User: The target is a MarR family transcriptional regulator from Gemmatimonadota.

Target sequence: MDQIRLREQRFDERAYLFVLSALEHSQTKLTERRHITGPELAHACRDLALQRFGVMAKVVLDHWGIRSTLDIGDIVFTLVDLGLLISQPQDSRDDFYGVFDFADAFDREYPWSTTHV

Starting antibody Fv, numbered sequentially along its heavy (HC) and light (LC) chains: VH: EVQLVQSGAEVKKPGASVKVSCKASGYTITDYVMHWVRQAPGQGLEWIGGIVPIFGITKYRQKFQGRVTMTADTSTSTVYMELSSLRSEDTAVYYCARETTVKTGGKFDFELDVWGQGTLVTVSS VL: DVQVTQSPSSLSASVGDRVTITCRSSQSLISIFGNNDLSWYLHKPGKAPQLLIYEASTRASGVPDRFSGSGSGTDFTLTISSLQPEDFATYYCMQYRYSPLTFGQGTKVEIK

Predicted complex (target, then binder):
Amino acid sequence: MDQIRLREQRFDERAYLFVLSALEHSQTKLTERRHITGPELAHACRDLALQRFGVMAKVVLDHWGIRSTLDIGDIVFTLVDLGLLISQPQDSRDDFYGVFDFADAFDREYPWSTTHV
Amino acid sequence: EVQLVQSGAEVKKPGASVKVSCKASGYTITDYVMHWVRQAPGQGLEWIGGIVPIFGITKYRQKFQGRVTMTADTSTSTVYMELSSLRSEDTAVYYCARETTVKTGGKFDFELDVWGQGTLVTVSS
Amino acid sequence: DVQVTQSPSSLSASVGDRVTITCRSSQSLISIFGNNDLSWYLHKPGKAPQLLIYEASTRASGVPDRFSGSGSGTDFTLTISSLQPEDFATYYCMQYRYSPLTFGQGTKVEIK
């Protein structure tokens, strides 16, 4: 965790553990282990957040600093840079761009009555 | 068997605080969100707020903001709700309820599947 | 806050009757997944509330077939096809699309 903080300070330490949990969770759903693409991992994170945190998923992700699928990508590539995850040569941070809209997946506040600032 | 067992009834004076406990058994509390709901005499059910016990992250209904505190003790599998500055209107039965997520046909849905037995809090002079 | 309003406030019925309770929401409860984020609970005095229906129409585990839910968007219905003596209770709808979670005012079902 201290090495993560030296490279990236936007995310709570538990966000990294969550992404690792989502990766492992996605592997248990396959008949055999394989490389998980950026979009697949982003969707695994969405599914795990909803499964684990339910109606409070957005509150949790907001506390961790995760506000987009690109943020998930930044977490993943920090872990790759530290040798905690292995990437394929074709993997890119941009694979996480716009995989899904966080407001569509997690927002429980009525949009006109809730200010996202 | 999944169970939520709450602390016993309380009688309090206006201005005091009450702390209600909710002890979970038969499941791991760090895997589920916990909610608190109350019912005042002659009234319906009213949501107070929720807690993510593994992280202590909370969200409260605005009318309770500043008077309610929810905490979790994962070592004892217990969630607490404390309500301060009690008023006569706070007389109610207070319930804890576990949220679970159900995935059906690729869709996620949420339910309050297990409830505690309720704790009567009476606020009187 | 999203309001959910139940009708009727109370009713009396005999064993074997078909009972219908409605719930109307001030906002559409359809999530981005296409779910209707509405549930129904049964509550007897001195006991914990019990989940009956979630996603507007899906029976919770162990709930008898006589309970069914229907509706979409803003208009929802709980139906008890053949009322039993143990079904006298107060019934609540709850929306969970928006924070705060809100309950209907309740419908008391009394057995004649």

Advisor: Every structure and binding outcome here is a computed prediction, and none is measured.

User: Does HC D109->N improve binding over the starting design?

Advisor: Yes, predicted binding improves, and this variant becomes the parent for the next round. The residue sits in CDR-H3 and makes no stable contact with the target as either aspartate or asparagine. Removing a negative charge may help the loop settle, but the contacts do not explain the gain.

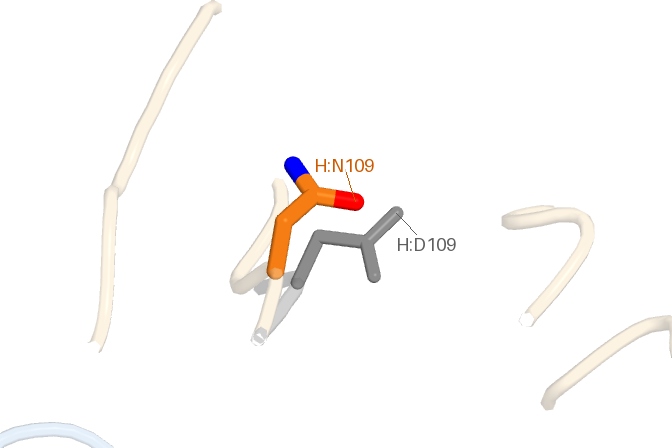
HC D109->N, with the old side chain gray and the new one orange; target residues, blue in these close-ups, are too distant to appear. Throughout, dashed lines are the polar contacts of just the one model drawn; the text counts only contacts that most of the models share.

User: Give me a call on LC F33->V: keep, cut, or indifferent?

Advisor: Cut; predicted binding is far worse. In the parent, this CDR-L1 phenylalanine rests against target L50. With valine, the complex has no reliable modelled arrangement. Valine is also hydrophobic, but is probably too short to cover the leucine as the ring does.

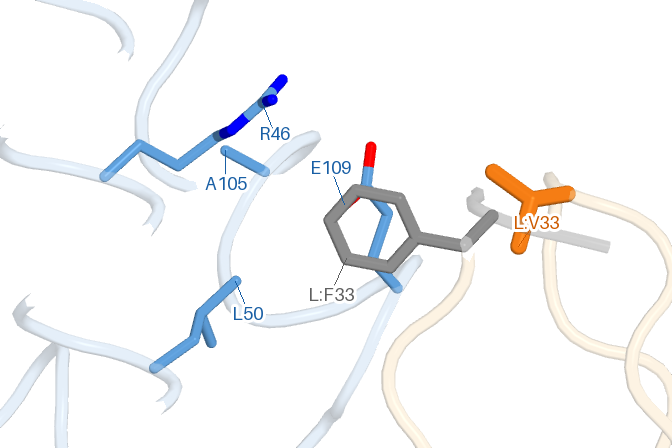
LC F33->V, with target R46, L50, A105 and E109.

User: Say what HC F108->R does to the interaction.

Advisor: It greatly loosens the predicted interaction, so the parent stays. HC F108 in CDR-H3 lies against target D47, L50 and Q51, along a helix. The arginine variant cannot be placed with confidence. Although arginine could in principle pair with target D47, a flexible, charged side chain seems a poor substitute for the ring.

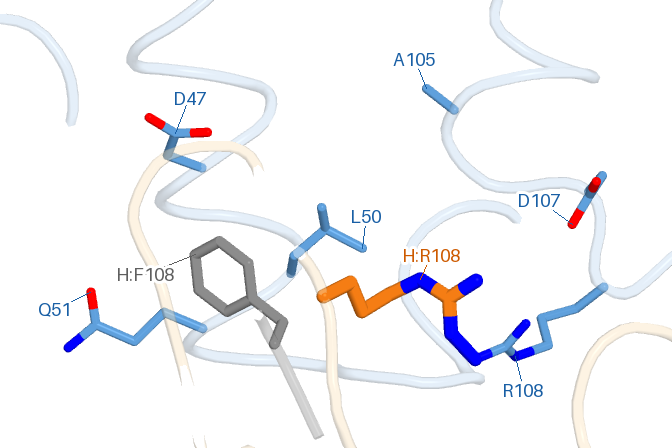
HC F108->R, with target residues including D47, L50, Q51 and R108.

User: Does HC V102->I/LC Y98->F show enhanced affinity over the parent?

Advisor: No, predicted affinity is comparable, and neither mutation is kept. HC position 102 in CDR-H3 has no lasting target contact with either side chain. In CDR-L3, the ring at LC position 98 loses its hydroxyl and shifts from target Y110 to P111, possibly an even trade.

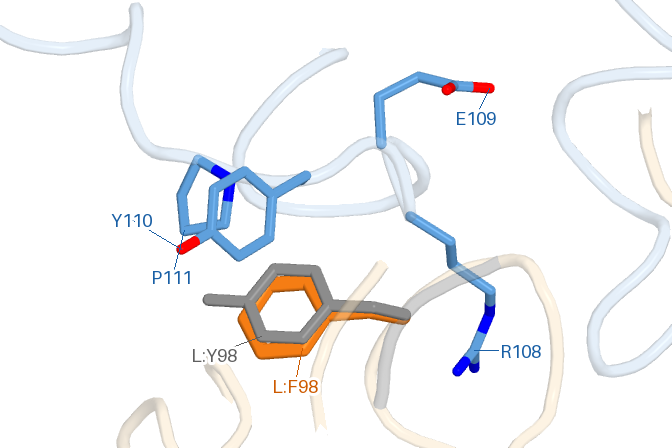
LC Y98->F, with target R108, E109, Y110 and P111.

User: Does HC F55->I/HC E99->L strengthen or weaken the complex?

Advisor: It weakens the modelled complex sharply, and both mutations are dropped. HC F55 in CDR-H2 nestles against target R14, F53 and W64, while HC E99 in CDR-H3 touches target V55 and hydrogen-bonds to its backbone. The variant yields no trustworthy binding geometry. Losing the aromatic ring, the hydrogen-bonding side chain or both could be responsible.

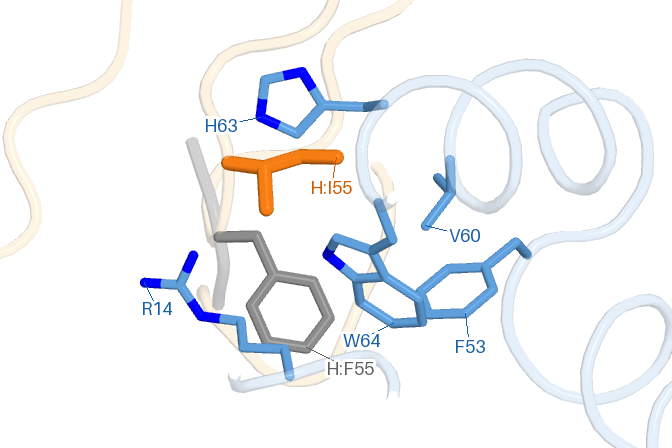
HC F55->I, with target R14, F53, V60, H63 and W64.

User: Compared with the parent, does HC T101->V/LC Y98->H improve binding?

Advisor: Yes, predicted binding improves, making this the new parent. In CDR-H3, HC T101 leans on target Q51, whereas the similarly sized but nonpolar valine only grazes target L50, Q51 and G54. At LC position 98, tyrosine against target Y110 gives way to histidine against target R108.

Nearby, LC R97 gains hydrogen bonds to the backbone of target A103, D104 and F106. Target R108 loses its contact with HC F110 and its hydrogen bonds to the backbone of LC Y96 and R97. This rearrangement may underlie the gain, but neither mutation can be credited alone.

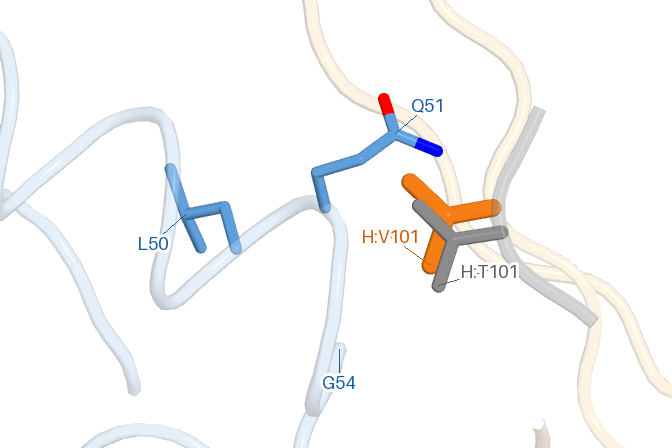
HC T101->V, with target L50, Q51 and G54.

User: Keep, cut, or indifferent on HC V101->M/HC F108->Y?

Advisor: Cut; predicted binding falls steeply. In the parent, both CDR-H3 residues face target L50 and Q51, and the variant's placement is too uncertain to read new contacts. Enlarging both side chains may crowd the same stretch of helix.

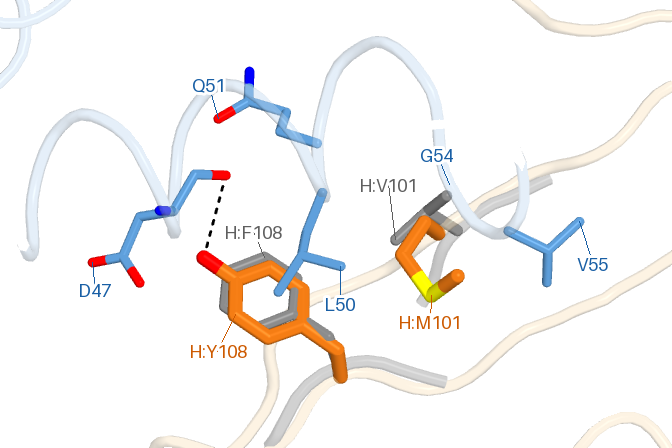
HC V101->M/HC F108->Y, with target D47, L50, Q51, G54 and V55.

User: What does HC V101->P do to the interaction?

Advisor: It loosens the predicted interaction, so valine stays. Valine brushes target L50, Q51 and G54, while proline keeps only a faint touch on Q51. Proline also restricts the backbone and lacks an amide hydrogen, which may distort CDR-H3.

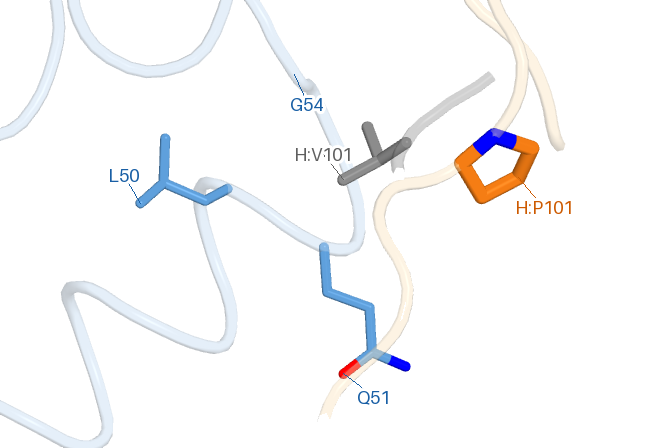
HC V101->P, with target L50, Q51 and G54.

User: Does HC I29->F enhance affinity over the parent?

Advisor: No, computed affinity is comparable, and the parent is unchanged. Neither side chain at this CDR-H1 position steadily engages the target, which may be why the larger ring is tolerated. Elsewhere, LC R97 picks up packing against target D104, without evident benefit.

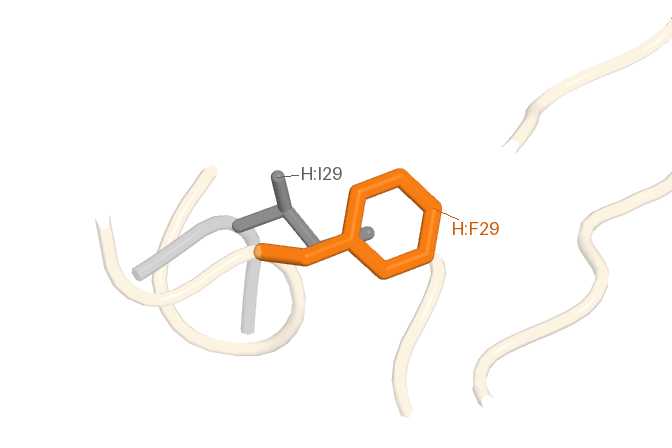
HC I29->F, with no target residue near enough to draw.

User: Does HC E111->L strengthen or weaken the complex?

Advisor: It strengthens the modelled complex and is carried into the parent. Neither glutamate nor leucine at this CDR-H3 position holds a target contact, so the effect appears indirect. LC D1 gains backbone-to-backbone hydrogen bonds with target Y110 and W112, and LC H98 moves from target R108 to Y110. Swapping a charge for a hydrophobic side chain might adjust how the antibody's chains meet this target loop.

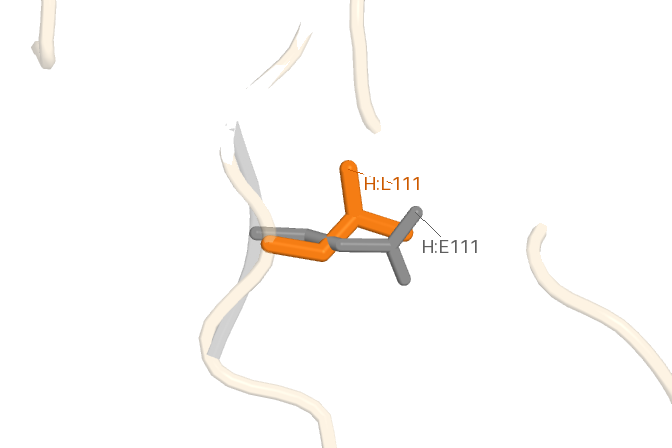
HC E111->L, with no target residue close enough to show.

User: Does HC F108->Y on its own improve binding over this parent?

Advisor: No, predicted binding declines, and phenylalanine stays. Tyrosine covers the same target residues, D47, L50 and Q51, but LC D1 loses its backbone hydrogen bond with target W112. The added hydroxyl may nudge the fit, though the local contacts show no clear cause.

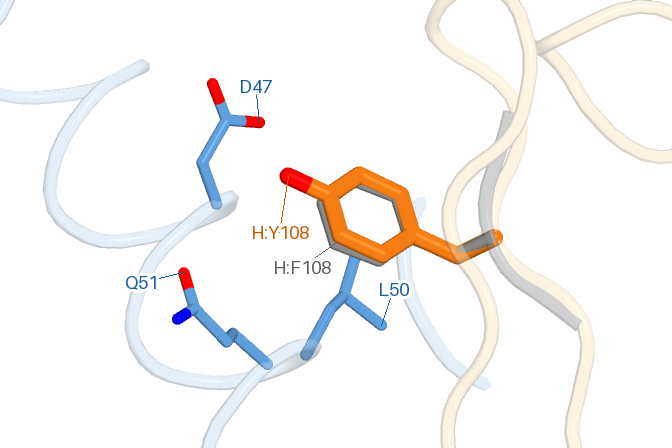
HC F108->Y, with target D47, L50 and Q51.

User: What is your call on HC F55->D/LC R97->M: keep, cut, or indifferent?

Advisor: Cut; predicted binding worsens. HC D55 forms a salt bridge with target R14 but gives up the ring's contacts with target F53 and W64. In CDR-L3, methionine cannot reproduce arginine's hydrogen bonds to the target backbone, and only skims target F106, D107 and R108.

LC D1 also loses its hydrogen bonds with target Y110 and W112, LC H98 slips back to target R108, and the LC S99 backbone gains a hydrogen bond to target D107. The new contacts apparently fail to offset the losses, though either mutation could be the main cause.

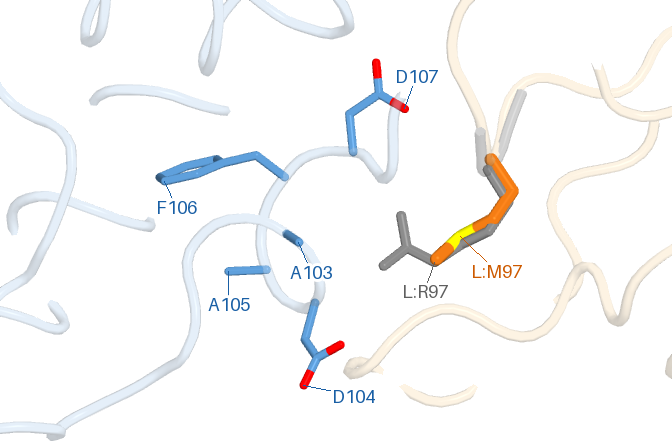
LC R97->M, with target A103, D104, A105, F106 and D107.

User: Say what HC E99->M does to the interaction.

Advisor: It loosens the predicted interaction, so glutamate is retained. Methionine still touches target V55, but loses the hydrogen bond to its backbone and the contact with target G54. The LC D1 bond with target W112 and the packing of LC S99 against target E109 also disappear. The site probably favors a good hydrogen-bond acceptor over hydrophobic bulk.

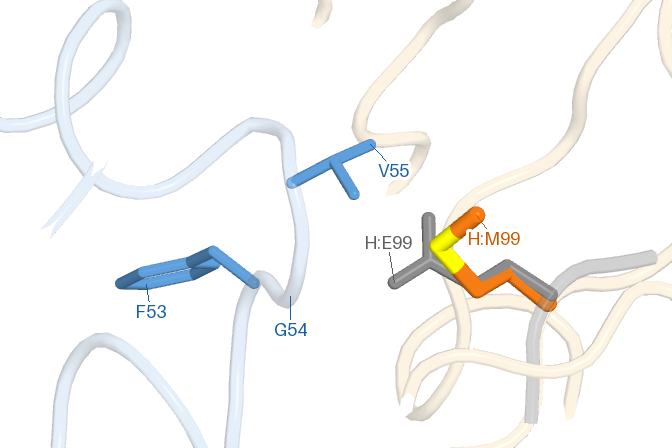
HC E99->M, with target F53, G54 and V55.

User: Does HC I29->F/HC I54->E show enhanced affinity over the parent?

Advisor: No, predicted affinity is about the same, and neither mutation is adopted. HC position 29 again has no stable contact. In CDR-H2, HC I54 has none either, while glutamate forms a salt bridge with target R52. Meanwhile, HC V52 loses touch with target V60. That loss, or the cost of drawing the charges out of water, may cancel the bridge's benefit.

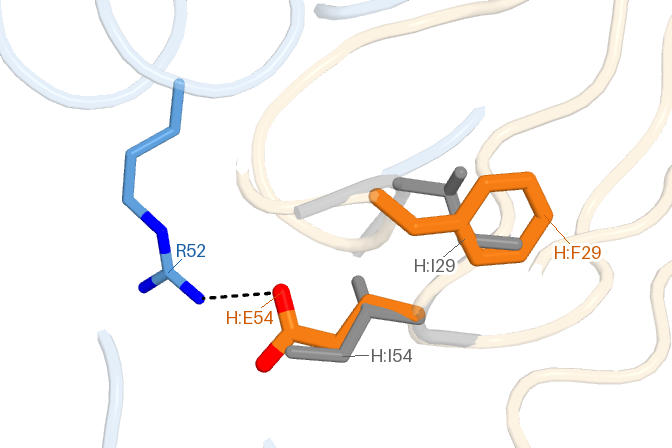
HC I29->F/HC I54->E, with target R52.

User: Which design ranks highest overall?

Advisor: The parent carrying HC T101->V/HC D109->N/HC E111->L/LC Y98->H does. It is predicted to bind far better than the starting design, and its interface is modelled with confidence.

Its sequence is: VH: EVQLVQSGAEVKKPGASVKVSCKASGYTITDYVMHWVRQAPGQGLEWIGGIVPIFGITKYRQKFQGRVTMTADTSTSTVYMELSSLRSEDTAVYYCARETVVKTGGKFNFLLDVWGQGTLVTVSS VL: DVQVTQSPSSLSASVGDRVTITCRSSQSLISIFGNNDLSWYLHKPGKAPQLLIYEASTRASGVPDRFSGSGSGTDFTLTISSLQPEDFATYYCMQYRHSPLTFGQGTKVEIK

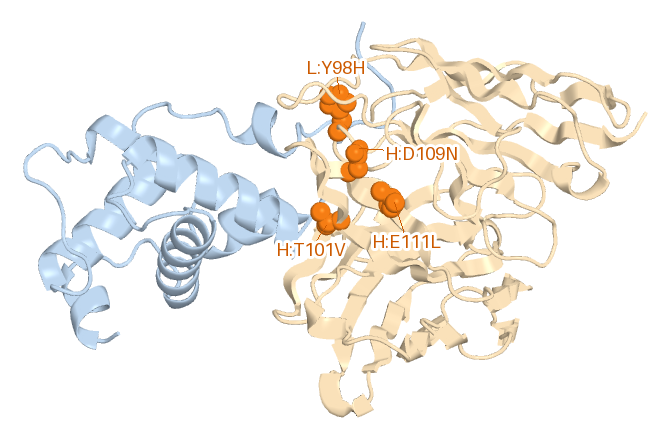
The whole final complex, with the target pale blue, the binder pale orange and side chains that differ from the start as orange spheres.

User: What does this target want from a binder?

Advisor: The predictions favor phenylalanines at HC 108 and LC 33, against the helix around target L50. They also appear to favor one at HC 55, against target R14, F53 and W64, though that position changes only in paired mutations. Hydrophobic HC V33, V52 and I57 cover the neighboring target surface from F53 to H63.

The favored polar contacts largely reach the target's backbone: HC E99 at target V55, LC R97 at target A103, D104 and F106, and LC D1 and S99 along the target loop from R108 to W112. In CDR-H3, uncharged HC N109 and L111 rank above the acidic originals, and compact HC V101 does well together with LC H98.

The predictions argue against valine at LC 33, arginine or tyrosine at HC 108, proline at HC 101 and a hydrophobic replacement for HC E99. They also give no reason to trade existing packing for a new salt bridge.